# Side-chain edits in a nanobody against a DUF3842 family protein

The target was a bacterial DUF3842 family protein.

Target sequence: MNSKRIVLVLDGQGGGMGTQLIKMLAPVLPADCDLLAVGTNVLATNAMLKAGARRGATGENAVVYNASRADLILGPIGMILANGIMGEVSPRMASAVSGSEAEKILVPSSHCGVQIAGTQDCRLEEYLQSAVTLALRALES

Starting nanobody (VHH), numbered sequentially along the chain: QVQLQESGGGLVQAGGSLRLSCAVSGILVDSLAFYWYRQAPGKQRELVAIILDSSNAFYADSAKGRFTISRDNTKNTVYLQMDNLKPEDTAVYYCNALLRRRSYWGQGTQVTVSS

Modelled complex:
């Protein structure tokens, strides 16, 4: 198959983090990558589409479906936490994302009640820059 | 301790060329990714080019085919060669590196492209 590699960006709430990830990735993604956005709600989806995602979808089934098809998943770490992002992430969504065979590049956030050892004192912009670097490294091959 | 210092900016006519340099001190650059960003007046800072530690480079659409990012480890310097410059390329250009999850920035160098 000559299908494009799928880069999936997930987000909830207003899509702020997903929007920034897409703004940084879309200009530099290789031509053989398809940049998809899926929001837990339509506000997040629309923000990510306006930021430059090629296609988008919304809701639990869209997350579950697209997570199973992605080669690379980016988004807030709350996307793999049951009831994450103020309850916008159902247990089914979290399971589908965490269980996906895609490489997952997840951004820590103070909203999710998770601390990751060795990840202190970073600004959000630094996490986003690191996520973009990791994504490009994953796509080099 | 870590310092990035850009140079090579200036005024150039459309169609011309400039080479920006980013001199790096205080860190080992052999395995770092380096970035060039730019910021035009009244706009948000935007990514222009990335060179990974593998030396693979990635470019924003506005830069593809015209700009080349490179590095010289013996001089501890990163370059941005800018060819076929357009007035839209007028901006302050910033060199940036990410080390241990901390982002380091230079002071910027002004590039002005006249029509």

All structures and binding outcomes described here were predicted by computation, and none was measured in a laboratory.

## 1. L98→F

The edit L98→F, in the binder's CDR3, gave a candidate that ranked about level with the starting design. Leucine had rested against Q129 and S130 on a target helix, whereas phenylalanine lay against E126 and S130. The larger ring apparently traded one neighbour for another without net benefit, and the starting design was retained.

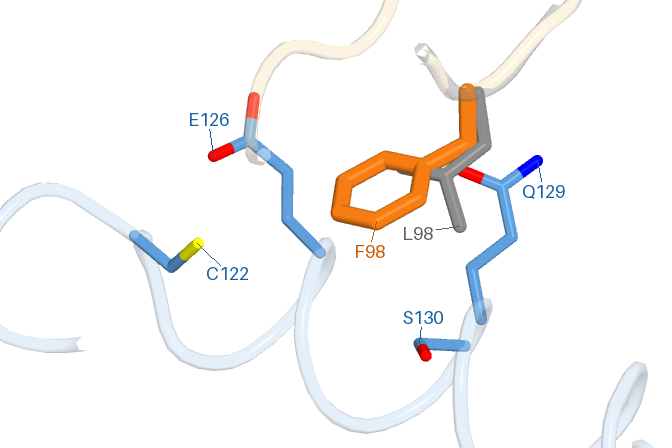
L98→F, with the old side chain in gray, the new one in orange and target residues C122, E126, Q129 and S130 in blue. In every panel, a dashed line is a polar contact in that particular model; a bond that most other predictions lack is treated as absent in the text.

## 2. Y35→F

With Y35→F in CDR1, the candidate ranked far higher and became the best design so far. Tyrosine had leaned on target Q129 and hydrogen-bonded to target T133. Phenylalanine, lacking the hydroxyl, kept only the packing, while binder Y37 gained a hydrogen bond to Q129. An interfacial hydroxyl must give up water to meet its partner, so the T133 bond may have been worth little, although the contacts did not clearly explain so large a gain.

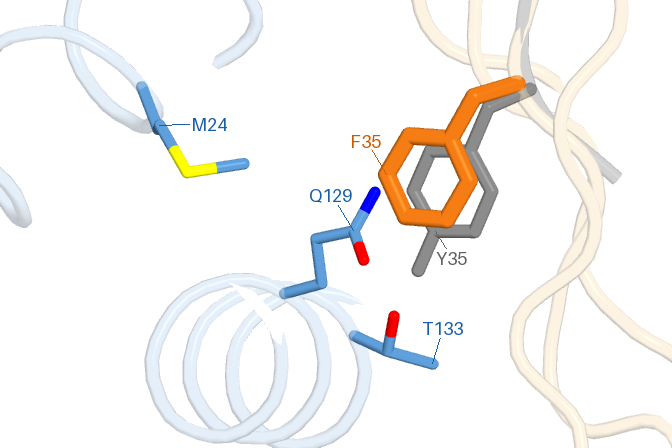
Y35→F beside target residues M24, Q129 and T133.

## 3. A33→S

A33→S, also in CDR1, was expected to give a weaker binder than the best design so far and was dropped. The alanine methyl group had sat against target T133, but serine only grazed T133 and R137. A small nonpolar contact seems to have been exchanged for a hydroxyl with no good partner.

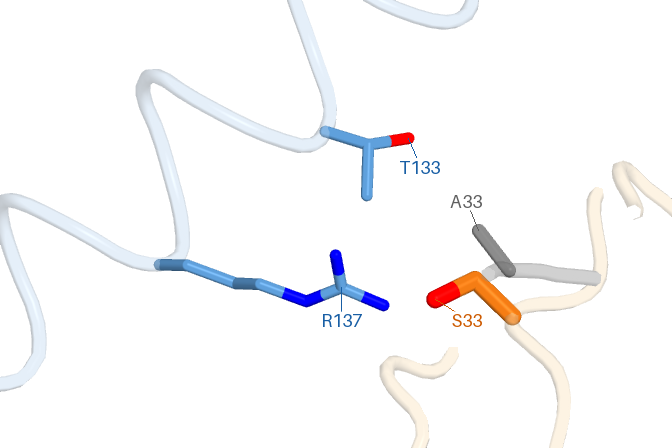
A33→S with target residues T133 and R137.

## 4. Y59→V

The CDR2 edit Y59→V left the ranking essentially unchanged and was not carried forward. Both side chains only brushed the target loop at P27 and V28, which suggested that little depended on their size. Binder D61 gained packing and a backbone-to-backbone hydrogen bond with target P27, to no evident advantage.

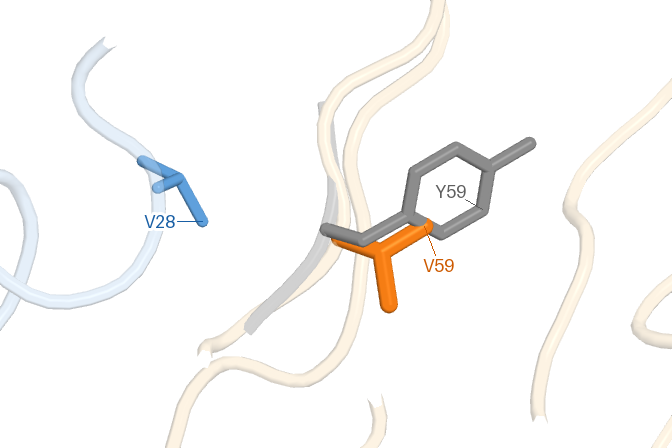
Y59→V near target residue V28.

## 5. F35→S

The candidate carrying F35→S in CDR1 ranked lower, so phenylalanine stayed. Serine lost the ring's contact with target Q129 and found no lasting replacement. The hydrogen bonds from binder Y37 and N96 to Q129 also disappeared, and binder D53 came close to the similarly charged target E140. An aromatic ring here may therefore have helped to position the surrounding polar groups.

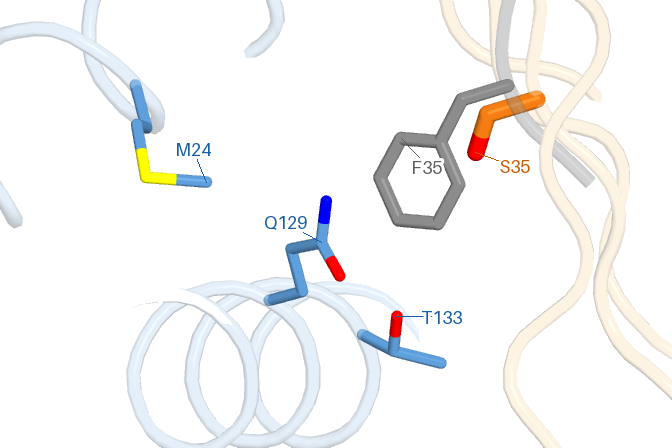
F35→S with target residues M24, Q129 and T133.

## 6. L52→T

L52→T in CDR2 produced a candidate expected to be a weaker binder, and it was set aside. Leucine had spanned target L136, R137 and E140. Threonine packed only against R137, though it hydrogen-bonded to E140, and a salt bridge between binder R45 and target E125 was lost. Arginine and glutamate have nonpolar stems beneath their charged tips, and together with L136 these probably offered a surface better suited to leucine.

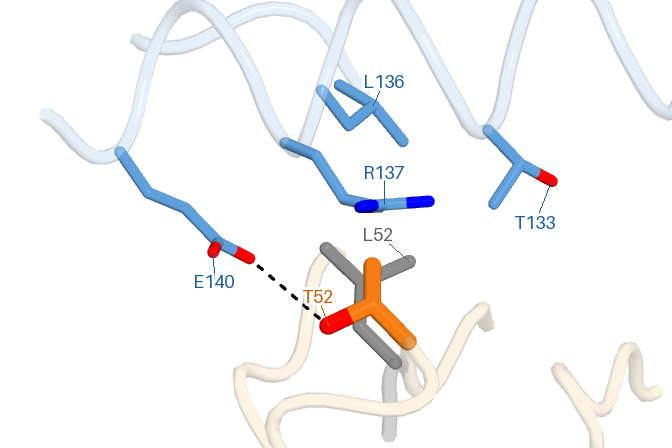
L52→T among target residues T133, L136, R137 and E140.

## 7. R101→Y

After R101→Y in CDR3, the candidate ranked much the same as the best design so far, which kept its place. Arginine had lain against target C122, and tyrosine settled against Q120 in the same loop. The positive charge thus seemed dispensable at this position.

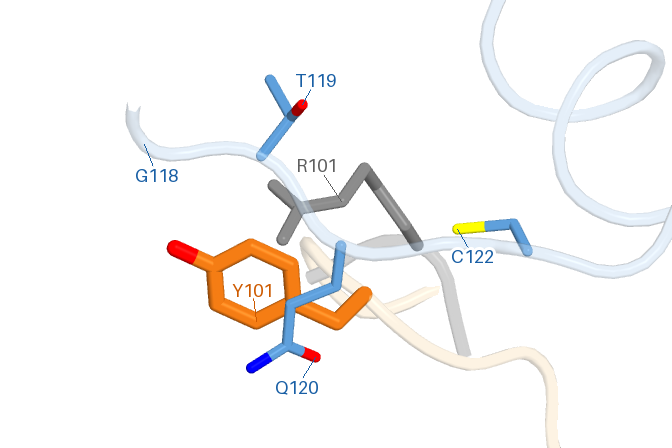
R101→Y beside target residues G118, T119, Q120 and C122.

## 8. L98→D

The CDR3 edit L98→D ranked lower and was discarded. Aspartate kept leucine's contact with target S130 and added a hydrogen bond to target T133, but it no longer reached Q129. Since phenylalanine had also left Q129 without penalty, the likelier cause was the cost of drawing a charged group partly out of water, which the new bond may not have repaid.

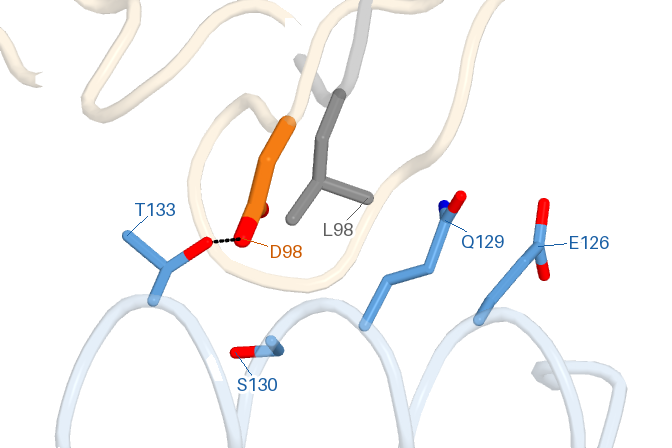
L98→D with target residues E126, Q129, S130 and T133.

## 9. L52→H, F58→V, Y59→N and S103→Q

Combining L52→H, F58→V and Y59→N in CDR2 with S103→Q in CDR3 gave a candidate that ranked far lower, and none of the edits was kept. It could not be placed reliably on the target, so its contacts were unknown.

Beforehand, binder L52 and F58 had both met target L136, with F58 also covering P30. Binder S103 had made a backbone hydrogen bond to target E126 and a hydrogen bond to Q129, while binder Y59 was peripheral. Loss of nonpolar packing was a plausible cause, but no single edit could be blamed.

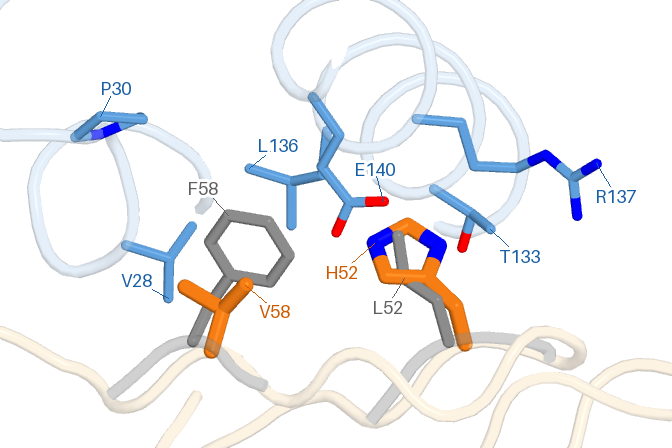
L52→H and F58→V with target residues V28, P30, L136, R137 and E140.

## 10. L32→A, F34→M, N56→K and R101→I

A candidate with L32→A and F34→M in CDR1, N56→K in CDR2 and R101→I in CDR3 was expected to bind about as well as the best design so far and did not replace it. Binder L32 had only skimmed target T133 and R137, and alanine made no persistent contact; nor did either residue at position 34. K56 stayed against target E140 without asparagine's hydrogen bond, and I101 kept target C122 while adding Y127. Elsewhere, binder F35 slipped off target Q129. These changes were either individually small or offset one another.

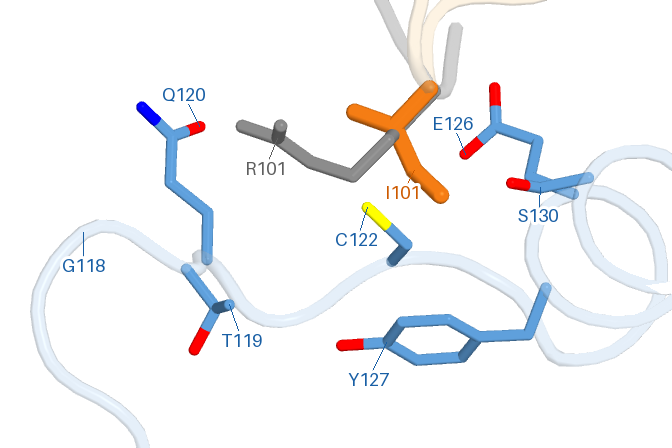
R101→I among target residues including Q120, C122, Y127 and S130.

## 11. L52→W, N56→R, Y59→W and R101→M

Together, L52→W, N56→R and Y59→W in CDR2 and R101→M in CDR3 ranked far lower and were rejected. Yet several contacts looked richer. W52 added target T133 to leucine's partners, R56 formed a salt bridge with target E140 in place of a hydrogen bond, and M101 reached target Y127 and S130 as well as C122. W59 remained marginal, and binder D61 gained a backbone bond to target P27.

Against this, binder F35 lost its packing with target Q129, and binder S54 its hydrogen bond to E140. The bulkier CDR2 may have disturbed the fit, but the contacts did not account for the size of the fall.

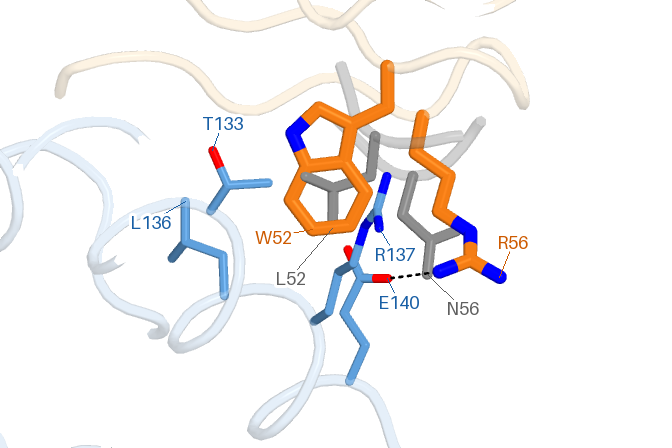
L52→W and N56→R beside target residues T133, L136, R137 and E140.

## 12. I50→N, S54→A, Y59→W and R101→Q

The edits I50→N, S54→A and Y59→W in CDR2, with R101→Q in CDR3, were expected to make a far weaker binder and were not adopted. No trustworthy bound arrangement emerged. Binder I50 had bridged target V28 and L136, nonpolar partners that would suit asparagine poorly, and alanine lacked the hydroxyl with which S54 could bond to target E140. Positions 59 and 101, near target V28 and C122 respectively, had tolerated other residues. Suspicion thus fell on the first two edits, although neither was tested alone.

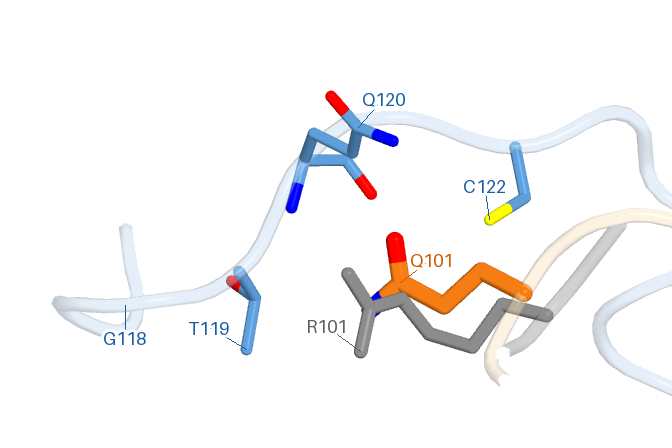
R101→Q laid onto the earlier design's pose, with target residues G118, T119, Q120 and C122.

## 13. F35→Y, Y59→I, L98→F and L99→D

With F35→Y in CDR1, Y59→I in CDR2, and L98→F and L99→D in CDR3, the candidate ranked higher and became the best design so far. Y35 kept its packing against target Q129 and restored the hydrogen bond to T133. F98 covered target E126 in addition to leucine's Q129 and S130. Like the residues they replaced, I59 hardly met the target and D99 had no stable contact.

Elsewhere, binder D61 gained the backbone bond to target P27, and binder R101 came against target Q120. Binder Y37 lost its bond to Q129, and binder L52 its contact with target E140. The gain could not be assigned to one edit. Tyrosine at 35 had earlier ranked far below phenylalanine, and L98→F alone had been neutral, so either their effects depended on context or the other edits compensated.

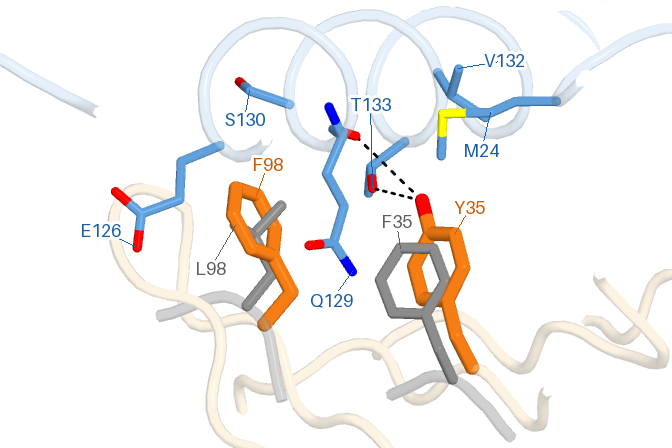
L98→F and F35→Y with target residues M24, E126, Q129, S130, V132 and T133.

## 14. R100→D

R100→D in CDR3 was expected to give a stronger binder, and this candidate took over as the best design so far. The binder's arginine had stood close to target R137, placing positive charges side by side. Aspartate formed a salt bridge with that same residue, and turning repulsion into attraction was the most likely source of the gain. Binder I50 also gained packing against target V28, and binder L52 returned to target E140.

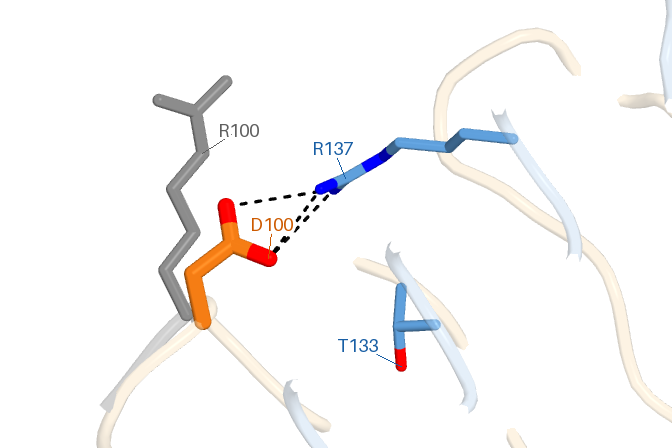
R100→D near target residues T133 and R137.

## 15. Y35→H, D53→Q, S54→R and F58→M

The candidate bearing Y35→H in CDR1 and D53→Q, S54→R and F58→M in CDR2 ranked far lower and was abandoned. Its position on the target was too uncertain for new contacts to be read. Previously, binder Y35 had engaged target Q129 and T133, D53 had paired with target R137, S54 had bonded to target E140, and F58 had covered target P30 and L136. Neutral glutamine could not preserve a salt bridge, but with so much altered, each edit's share remained unknown.

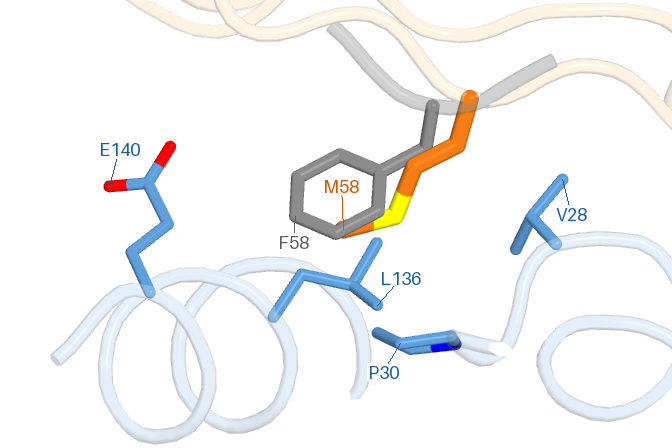
F58→M among target residues V28, P30, L136 and E140.

## 16. S54→Y, N96→K, F98→K and R101→N

S54→Y in CDR2, joined by N96→K, F98→K and R101→N in CDR3, was expected to yield a far weaker binder, leaving the best design so far in place. The modelling settled on no dependable complex. Binder S54, N96 and R101 had hydrogen-bonded to target E140, Q129 and Q120 respectively, and F98 had lain across target E126, Q129 and S130. Burying lysines against this helix may have been costly, though their effect was not isolated.

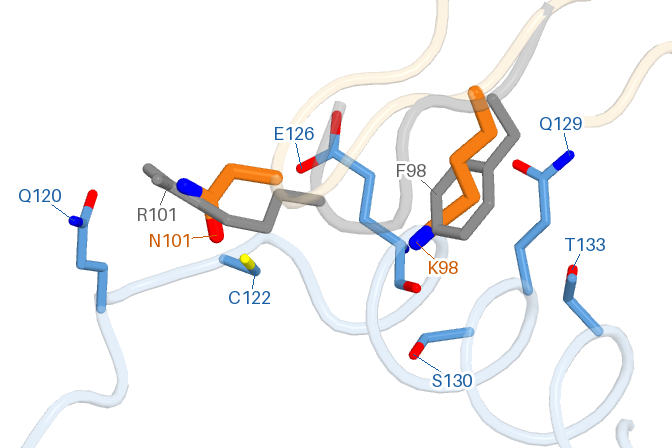
F98→K and R101→N laid onto the earlier design's pose, with target residues Q120, C122, E126, Q129, S130 and T133.

## 17. L52→N, F58→W, D100→W and R102→Y

With L52→N and F58→W in CDR2 and D100→W and R102→Y in CDR3, the candidate ranked far lower and was not kept. Its binding geometry could not be established. The edits altered binder L52 and F58, both of which had rested on target L136, and removed the charge that had paired with target R137. Binder R102 had made only glancing contact with target D121, C122 and E126. Disrupted packing and the lost salt bridge were reasonable but unproven explanations.

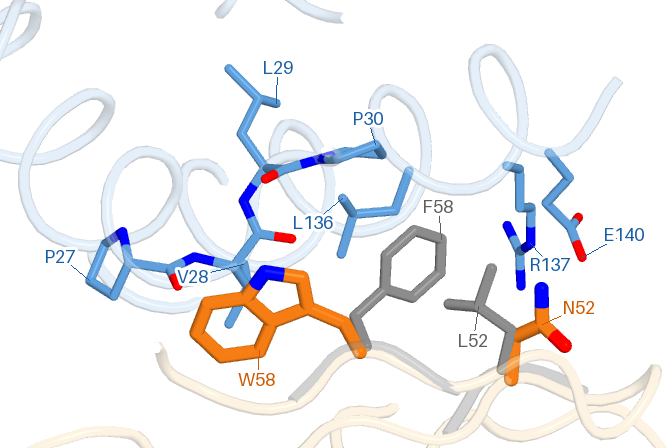
F58→W and L52→N laid onto the earlier design's pose, with target residues including V28, P30, L136, R137 and E140.

## The highest-ranked design and what the predictions favor

Candidate 14 was the best overall and ranked far higher than the starting design. It differed from the start by Y59→I, L98→F, L99→D and R100→D, position 35 having returned to tyrosine.

Final sequence: QVQLQESGGGLVQAGGSLRLSCAVSGILVDSLAFYWYRQAPGKQRELVAIILDSSNAFIADSAKGRFTISRDNTKNTVYLQMDNLKPEDTAVYYCNAFDDRRSYWGQGTQVTVSS

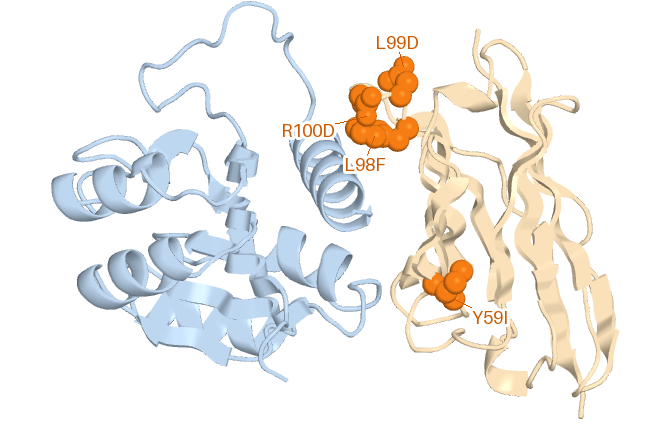
The whole final complex, with the target in pale blue, the binder in pale orange and the side chains that differ from the start as orange spheres.

The predictions favor nonpolar cover for target V28, P30 and L136, supplied here by binder L47, I50, L52 and F58. Beside that patch, they favor acidic residues facing target R137. The evidence was direct for binder D100, while D53 made a similar salt bridge but was never edited alone. Small polar binder residues completed the interface, with S54 and N56 bonding to target E140, N96 to target Q129, and S103 to both Q129 and E126.

Along the target helix from E126 to T133, the predictions favor an aromatic ring at binder position 35, where phenylalanine outranked tyrosine in the only direct comparison. They also favor alanine over serine at 33, and leucine or phenylalanine at 98. Binder positions 59 and 101 were more permissive.

They disfavor a positive charge at binder position 100, small polar residues at 35 or 52, a charge at 98, and replacing several of the main contact residues at once. New hydrogen bonds at positions 52 and 98 did not make up for the nonpolar side chains they displaced.